A minibinder against a winged helix-turn-helix regulator

The starting design is a three-helix minibinder of 71 residues, modelled against a winged helix-turn-helix transcriptional regulator from Bacillota. All structures and binding outcomes here are computer predictions, not measurements.

Target sequence: MIQSGDFCREITALTDALLHLCQRKEKHLLKHAGITSVELRALQAVEEKRQTMRELAQHLGLSPSRVTRVVDSLSRKNLIKREDCPEDRRLCPVVLTPQGLECLKLGEEVLYRFQEQATSCLAEGEKQEVLSVLRRFVKAMEKGMAGE

Starting binder sequence: GDERRRRLRRRVIRRLREIARKAEREGDYTFEDAEEFLRLLRFALRNGLLTDEEAVRFALESLMLVAFFMQ

The two are predicted to dock like this:
């Protein structure tokens, strides 16, 4: 029987390990595609539809200042551009350049291969066990939150 | 003693809450913020600074905070 203190210490240790794996993913993407994870998400969002800076910030769940830094970084890399809008710059949509589309496809491929490699040591039965446990965990959390 | 432990506990909990609010409110949450949260949480658990309820809440919150980077 796991006591509450042991459960919390184990969840915290696993969470720390997950954070380090996310950092490794970030470094891998930067090395092989030249962009960060948030930059990749921004390219994906811009490809899906034309969006103003405000809409993009809402789509990505980022503050206005952070989305501005992301767009500026992508613009310096010639991956996106802002269309002109003389009346109000906040209403100017952002669009992909041809290089931006190529970088998006490369970034998605790099990330896909990284994720395949990362789970390659799990047999199919082990993957199903992980999914089963995670589904049960999520369901328990949802039930607990609904009882509030 | 006991008073020093209470001041340490208050300081740790305040900082944990500050980091969580930054992530929830503004989206400017960084890897360094997450590292600090987990370091403080491990310290608090190791030193018995949290009630059982607080420990569960912060442990589950740490998982949600790291999920930000899994997107």
């Amino acid at each position: 029987m796991i006591q509450s203190g042991d459960f919390c210490r184990e969840i915290t240790a696993l969470t720390d390990a997950l954070l380090h794996l996310c950092q490794r993913k970030e470094k891998h993407l930067l090395k092989h595609a030249g962009i960060t994870s948030v930059e990749l998400r921004a390219l994906q969002a811009v490809e899906e539809k034309r969006q103003t800076m405000r809409e993009l910030a809402q789509h990505l769940g980022l503050s206005p200042s952070r989305v501005t830094r992301v767009v500026d970084s992508l613009s310096r890399k010639n991956l996106i551009k802002r269309e002109d809008c003389p009346e109000d710059r906040r209403l100017c949509p952002v669009v992909l350049t041809p290089q931006g589309l190529e970088c998006l496809k490369l970034g998605e491929e790099v990330l896909y291969r990284f994720q395949e490699q990362a789970t390659s040591c799990l047999a199919e039965g082990e993957k199903q066990e992980v999914l089963s446990v995670l589904r049960r965990f999520v369901k328990a959390m949802e039930k607990g939150m609904a009882g509030e | 003693g006991d008073e020093r432990r209470r001041r340490l506990r208050r300081r740790v909990i305040r900082r944990l809450r500050e980091i969580a609010r930054k992530a929830e409110r503004e989206g400017d949450y960084t890897f360094e913020d997450a590292e600090e949260f987990l370091r403080l949480l491990r310290f608090a658990l190791r030193n018995g600074l949290l009630t059982d309820e607080e420990a569960v809440r912060f442990a589950l919150e740490s998982l949600m905070l790291v999920a930000f980077f899994m997107q």

The binder lays helices 2 and 3 along the target's helical stretch from C8 to E26. From helix 2, F31, A34, L38, L41 and L45 form a nonpolar stripe, while E35 hydrogen-bonds to target Q23 and R42 forms a salt bridge with target D16. Helix 3 runs from target C8 toward C22 and also reaches target F137. The end of helix 1 and the following loop meet target S63 and R66. Each variant is made from the best design so far, called the baseline, and compared with it.

F31M+F69Y leaves the design a weaker predicted binder. F31 in helix 2 and F69 in helix 3 both rest on target L19 and C22, and both replacements keep C22 but let go of L19. Poorer coverage of that leucine is a plausible cause, though the blame cannot be divided between the substitutions.

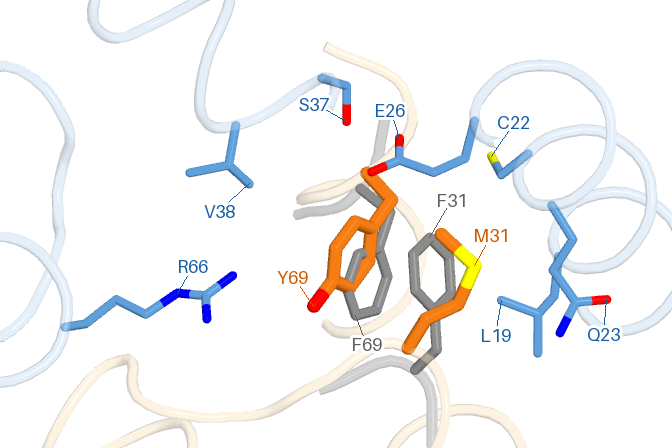
F31M+F69Y, with old side chains in gray, new ones in orange and target residues, including L19, C22, Q23 and E26, in blue. Only one of the repeated predictions is pictured each time, with dashes for its possible hydrogen bonds; only those that persist from model to model count as bonds in the text.

In this model, V66T+F69E appears to make the design worse at binding the target. In helix 3, T66 keeps the valine's contacts with target T15, L18 and L19, but E69 loses the phenylalanine's packing and its backbone hydrogen bond to target K25. Binder D28 gains a salt bridge with target R66, yet putting polar groups against a largely nonpolar patch probably costs more.

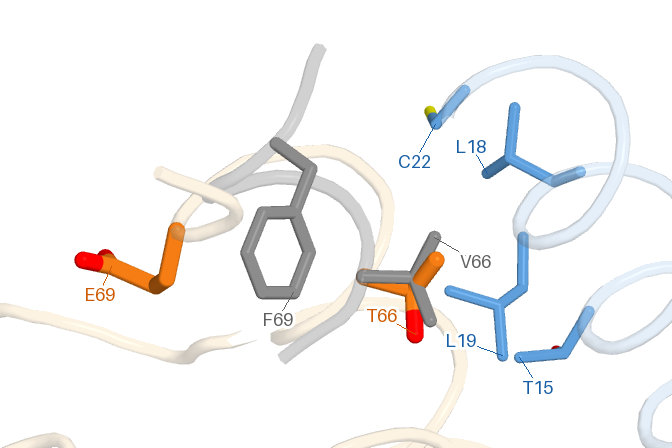
V66T+F69E beside target T15, L18, L19 and C22.

With A34V+A59S, predicted binding holds about steady against the baseline. V34 in helix 2 still touches target L19, and S59 in helix 3 stays on target C8 while adding a hydrogen bond to T12. Elsewhere, binder G27 loses its backbone hydrogen bond to target R66, and binder F69 leaves target L19. Gains and losses may cancel, and neither substitution is kept.

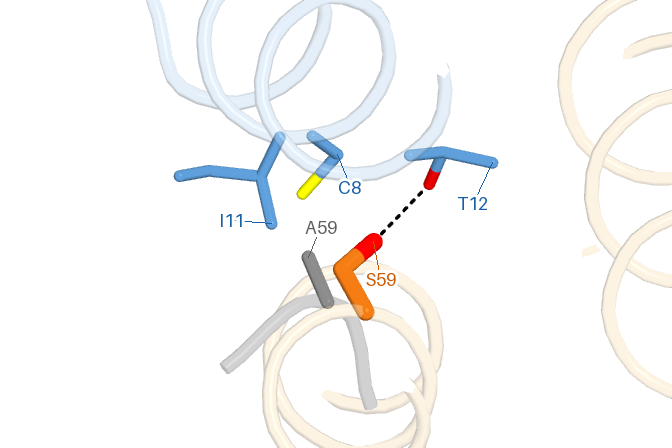
A59S beside target C8, I11 and T12.

If you make A67S, computed binding stays about where it is. Neither alanine nor serine at this helix 3 position has a lasting contact with the target, so the hydroxyl presumably has little to act on. The starting design remains the baseline.

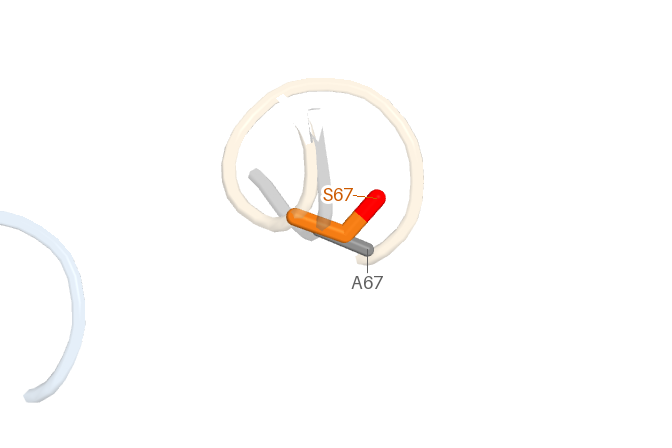
A67S, with no target residue near enough to draw.

Variant A55S+L63M has higher predicted affinity than the baseline. Both positions lie in helix 3. S55 sits on target C8 as the alanine does, while M63 keeps target F137 and also reaches I11. In helix 2, R42 adds packing against target D16, and L45 against target T12. The longer, flexible methionine may fill the nonpolar space better, but its effect is not separated from the serine's. Both substitutions are carried forward.

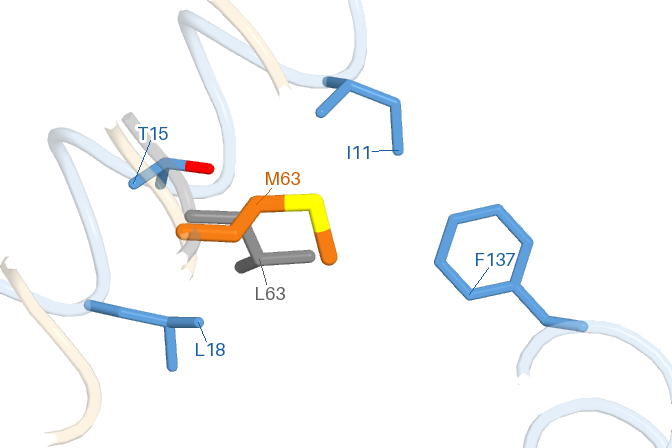
L63M among target I11, T15, L18 and F137.

Consider S62A, which tends to leave predicted binding alone. This helix 3 residue only grazes target T15 with or without its hydroxyl, suggesting that the group contributes little. The baseline keeps serine.

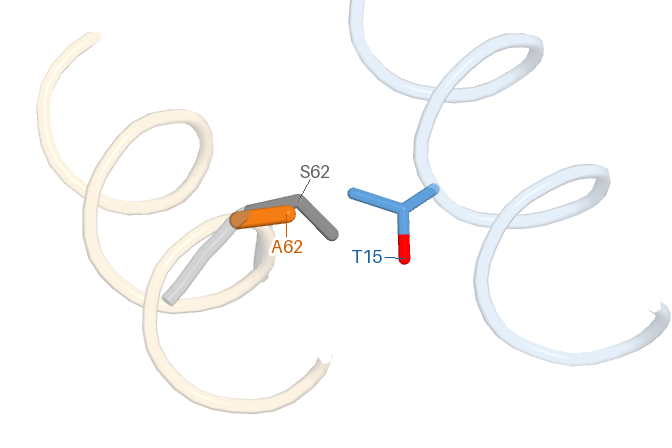
S62A next to target T15.

E26N leaves the design an about equally good binder in the model. Binder E26, at the end of helix 1, forms a backbone-to-backbone hydrogen bond with target S63. Asparagine offers the same main-chain atoms and preserves the bond, which likely explains the tolerance. The substitution is not adopted.

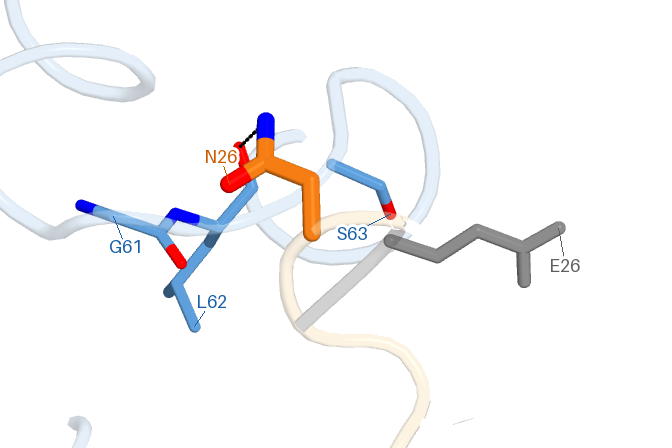
E26N near target G61, L62 and S63.

In this model, R42Y appears to leave the design worse at binding. The arginine in helix 2 lies against target T12 and D16 and pairs with the aspartate's negative charge. Tyrosine rests on target R9 and T12 and cannot supply that salt bridge, the likeliest reason for the decline. Binder L45 also loses target T12, and binder V56 loses target C8.

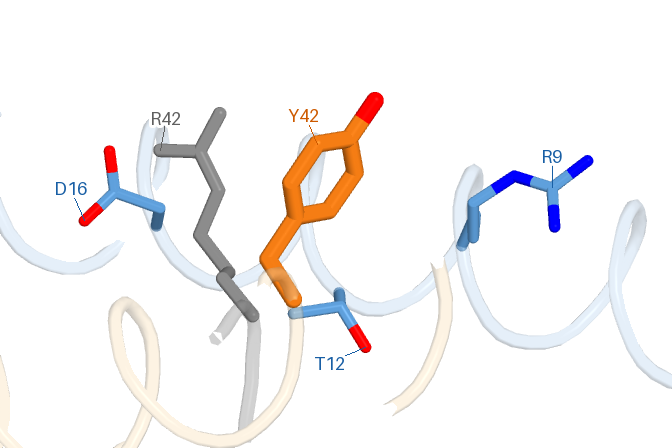
R42Y with target R9, T12 and D16.

With L41F+V66L, predicted binding deteriorates sharply. In the baseline, L41 of helix 2 touches target T12, and V66 of helix 3 fits against target T15, L18 and L19. The variant cannot be placed reliably on the target, so there are no new contacts to read. Both side chains grow, and crowding by either is a reasonable guess.

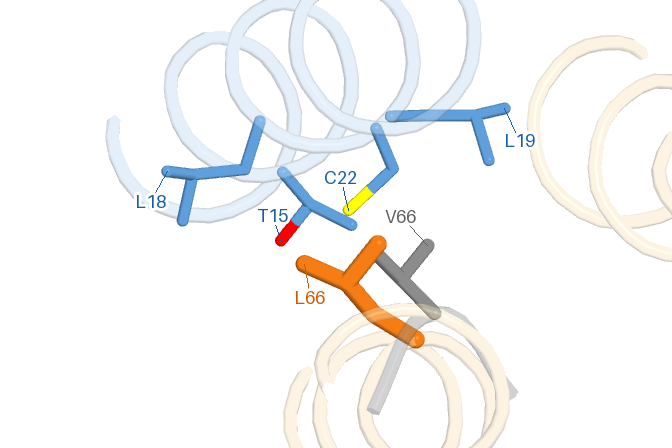
V66L with target T15, L18, L19 and C22.

If you make A34F+L45E, expected binding falls a long way. These helix 2 positions start with a small methyl group against target L19 and a leucine across target C8, R9 and T12. Again the model finds no dependable arrangement of the complex. The ring may not fit, the charge may spoil the packing, or both; having target R9 nearby does not guarantee that a glutamate helps.

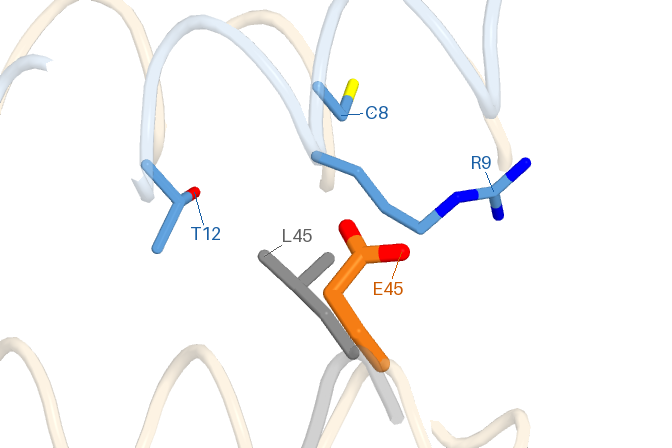
L45E with target C8, R9 and T12.

Variant L38Y has much lower predicted affinity than the baseline. In the middle of helix 2, tyrosine keeps the leucine's contacts with target T15, D16 and L19 and even adds a hydrogen bond to T15. However, binder R42 loses its packing against target T12 and D16. The bulky ring may disturb the neighbouring fit, so a new hydrogen bond is no proof of a better interface.

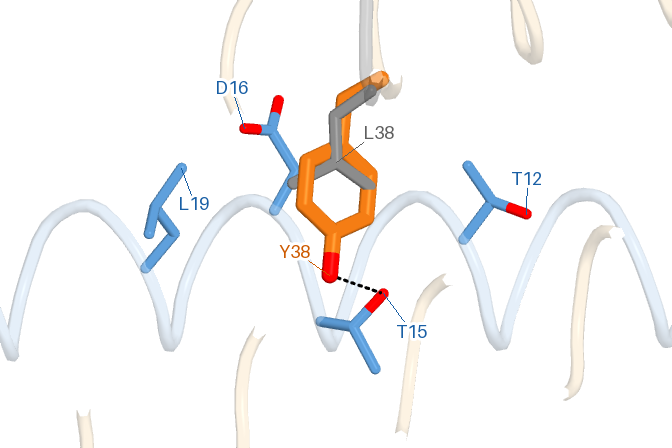
L38Y against target T12, T15, D16 and L19.

Consider F31L, which greatly worsens modelled binding. The binder's phenylalanine spans target L19, C22, Q23 and E26, whereas leucine reaches only Q23 and E26. Binder F69 also slips off target L19. This echoes F31M+F69Y, now with position 31 isolated, and suggests that the broad ring provides coverage that hydrophobic character alone does not.

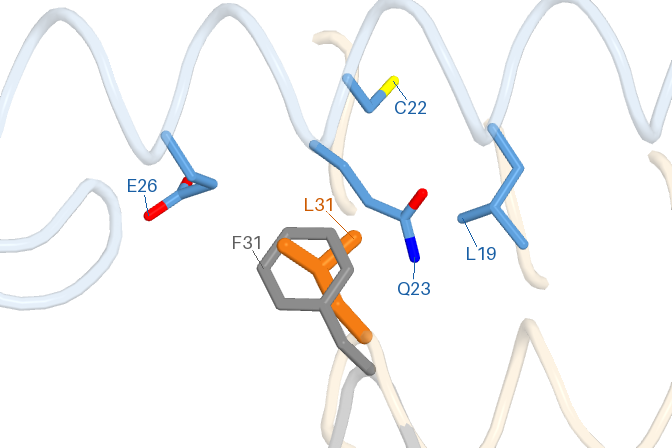
F31L against target L19, C22, Q23 and E26.

Y29P leaves the design a far stronger predicted binder. In the baseline this loop tyrosine only brushes target R66, and proline makes no steady contact at all. The changes lie around it: binder E26 gains a salt bridge with target R69, binder D28 gives up its own bridge to R69 and settles against target L62, and binder E35 packs against target Q23. Binder M70 loses target C22. Proline restricts the backbone and may hold the loop in a shape that presents its neighbours well. Y29P joins A55S+L63M in the baseline.

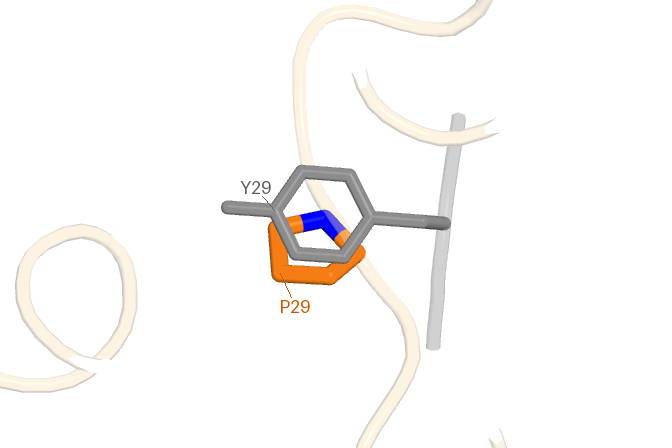
Y29P, with no target residue close enough to show.

In this model, G27D appears to make the design much worse at binding. The loop glycine lightly touches target G61 and L62. Aspartate hydrogen-bonds to the backbone of target S63, but binder E26 loses its links to target S63 and R69, and binder D28 leaves target L62 and returns to R69. Glycine probably permits a turn or close approach that aspartate disrupts.

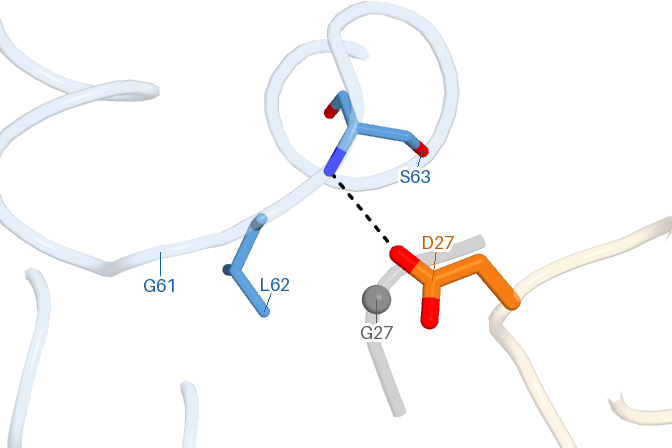
G27D near target G61, L62 and S63.

With L38F+S55D, computed binding drops far below the baseline. F38 keeps the leucine's partners and adds target T12, while D55 stays on target C8. Although binder S62 gains a hydrogen bond to target T15, binder E26, E35 and R42 lose contacts with target R69, L19 and T12, respectively. The resemblance to L38Y suggests that a ring fits poorly here, but the new charge at position 55 may share the blame.

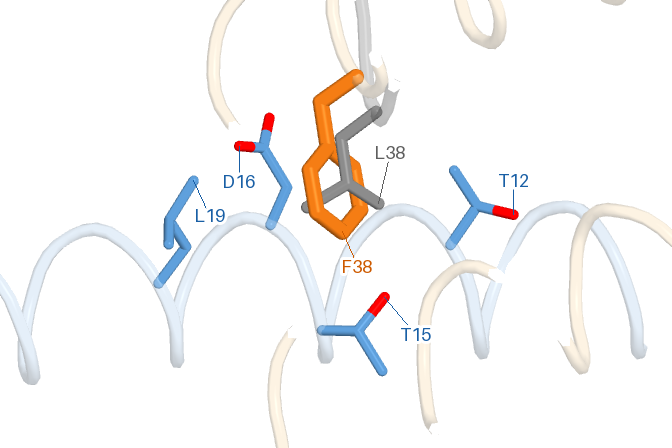
L38F against target T12, T15, D16 and L19.

If you make S62A in the baseline that now carries P29, predicted binding again stays about level. Either residue merely skims target T15, so the loop change seems to give this position no new role. Serine is retained.

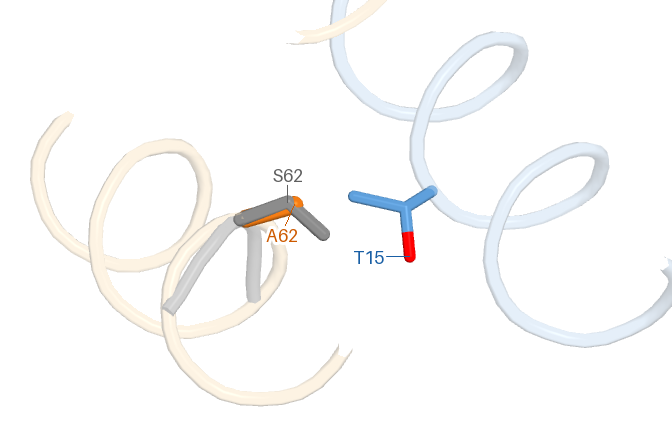
S62A beside target T15.

Variant D28Y has lower predicted affinity than the baseline. The loop aspartate lies against target L62 and R66 and forms a salt bridge with the arginine. Tyrosine keeps both neighbours and reaches target V38, but replaces the salt bridge with a hydrogen bond, and binder E35 loses its packing on target Q23. The added surface apparently does not repay the lost charge pairing.

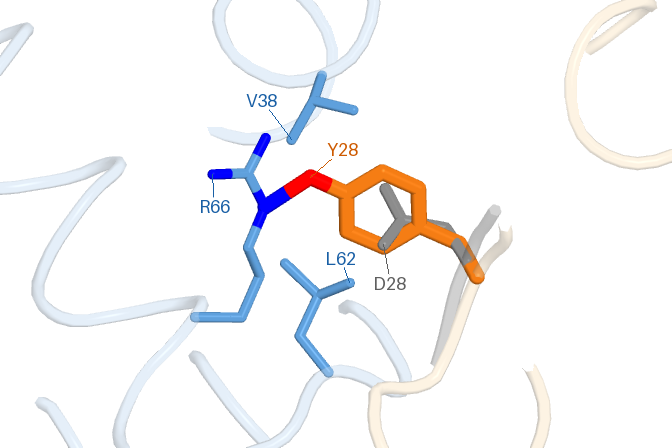
D28Y with target V38, L62 and R66.

The best design overall is Y29P+A55S+L63M. It is predicted to bind far better than the starting design, and its interface is modelled with confidence.

Final binder sequence: GDERRRRLRRRVIRRLREIARKAEREGDPTFEDAEEFLRLLRFALRNGLLTDEESVRFALESMMLVAFFMQ

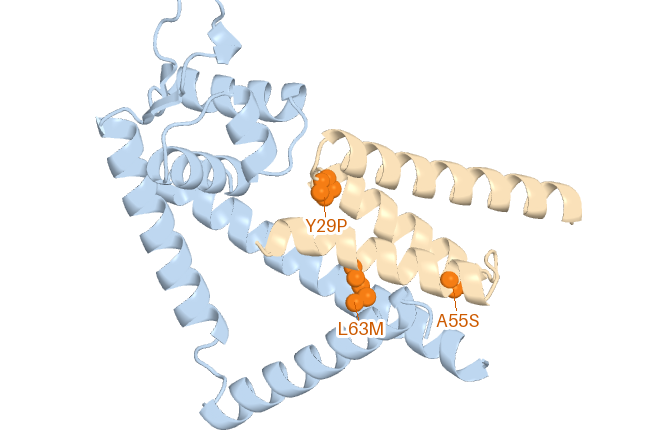
The whole final complex, with the target in pale blue, the binder in pale orange and the side chains changed by Y29P+A55S+L63M as orange spheres.

For this target, the predictions favor closely fitted nonpolar side chains along its helix from C8 to E26. On the binder, that means phenylalanines at 31 and 69 over target L19 and C22, and leucine at 38, supported by A34, L41, L45 and V66. The evidence is clearest for 31 and 38, which are tested alone. Methionine at 63, reaching target I11, T15, F137 and M141, is favored together with serine at 55.

Around this core, the predictions favor complementary charges: binder R42 for target D16 and binder D28 for target R66. The loop does best with glycine at 27 and proline at 29, with binder E26 reaching target S63 and R69. Small changes at binder positions 62 and 67 matter little. The things to avoid are aromatic rings at 38, losing the ring at 31, aspartate at 27 and trading the salt bridges at 28 or 42 for tyrosine packing. On the less direct evidence of paired substitutions, extra bulk or charge elsewhere in the nonpolar face is also best avoided.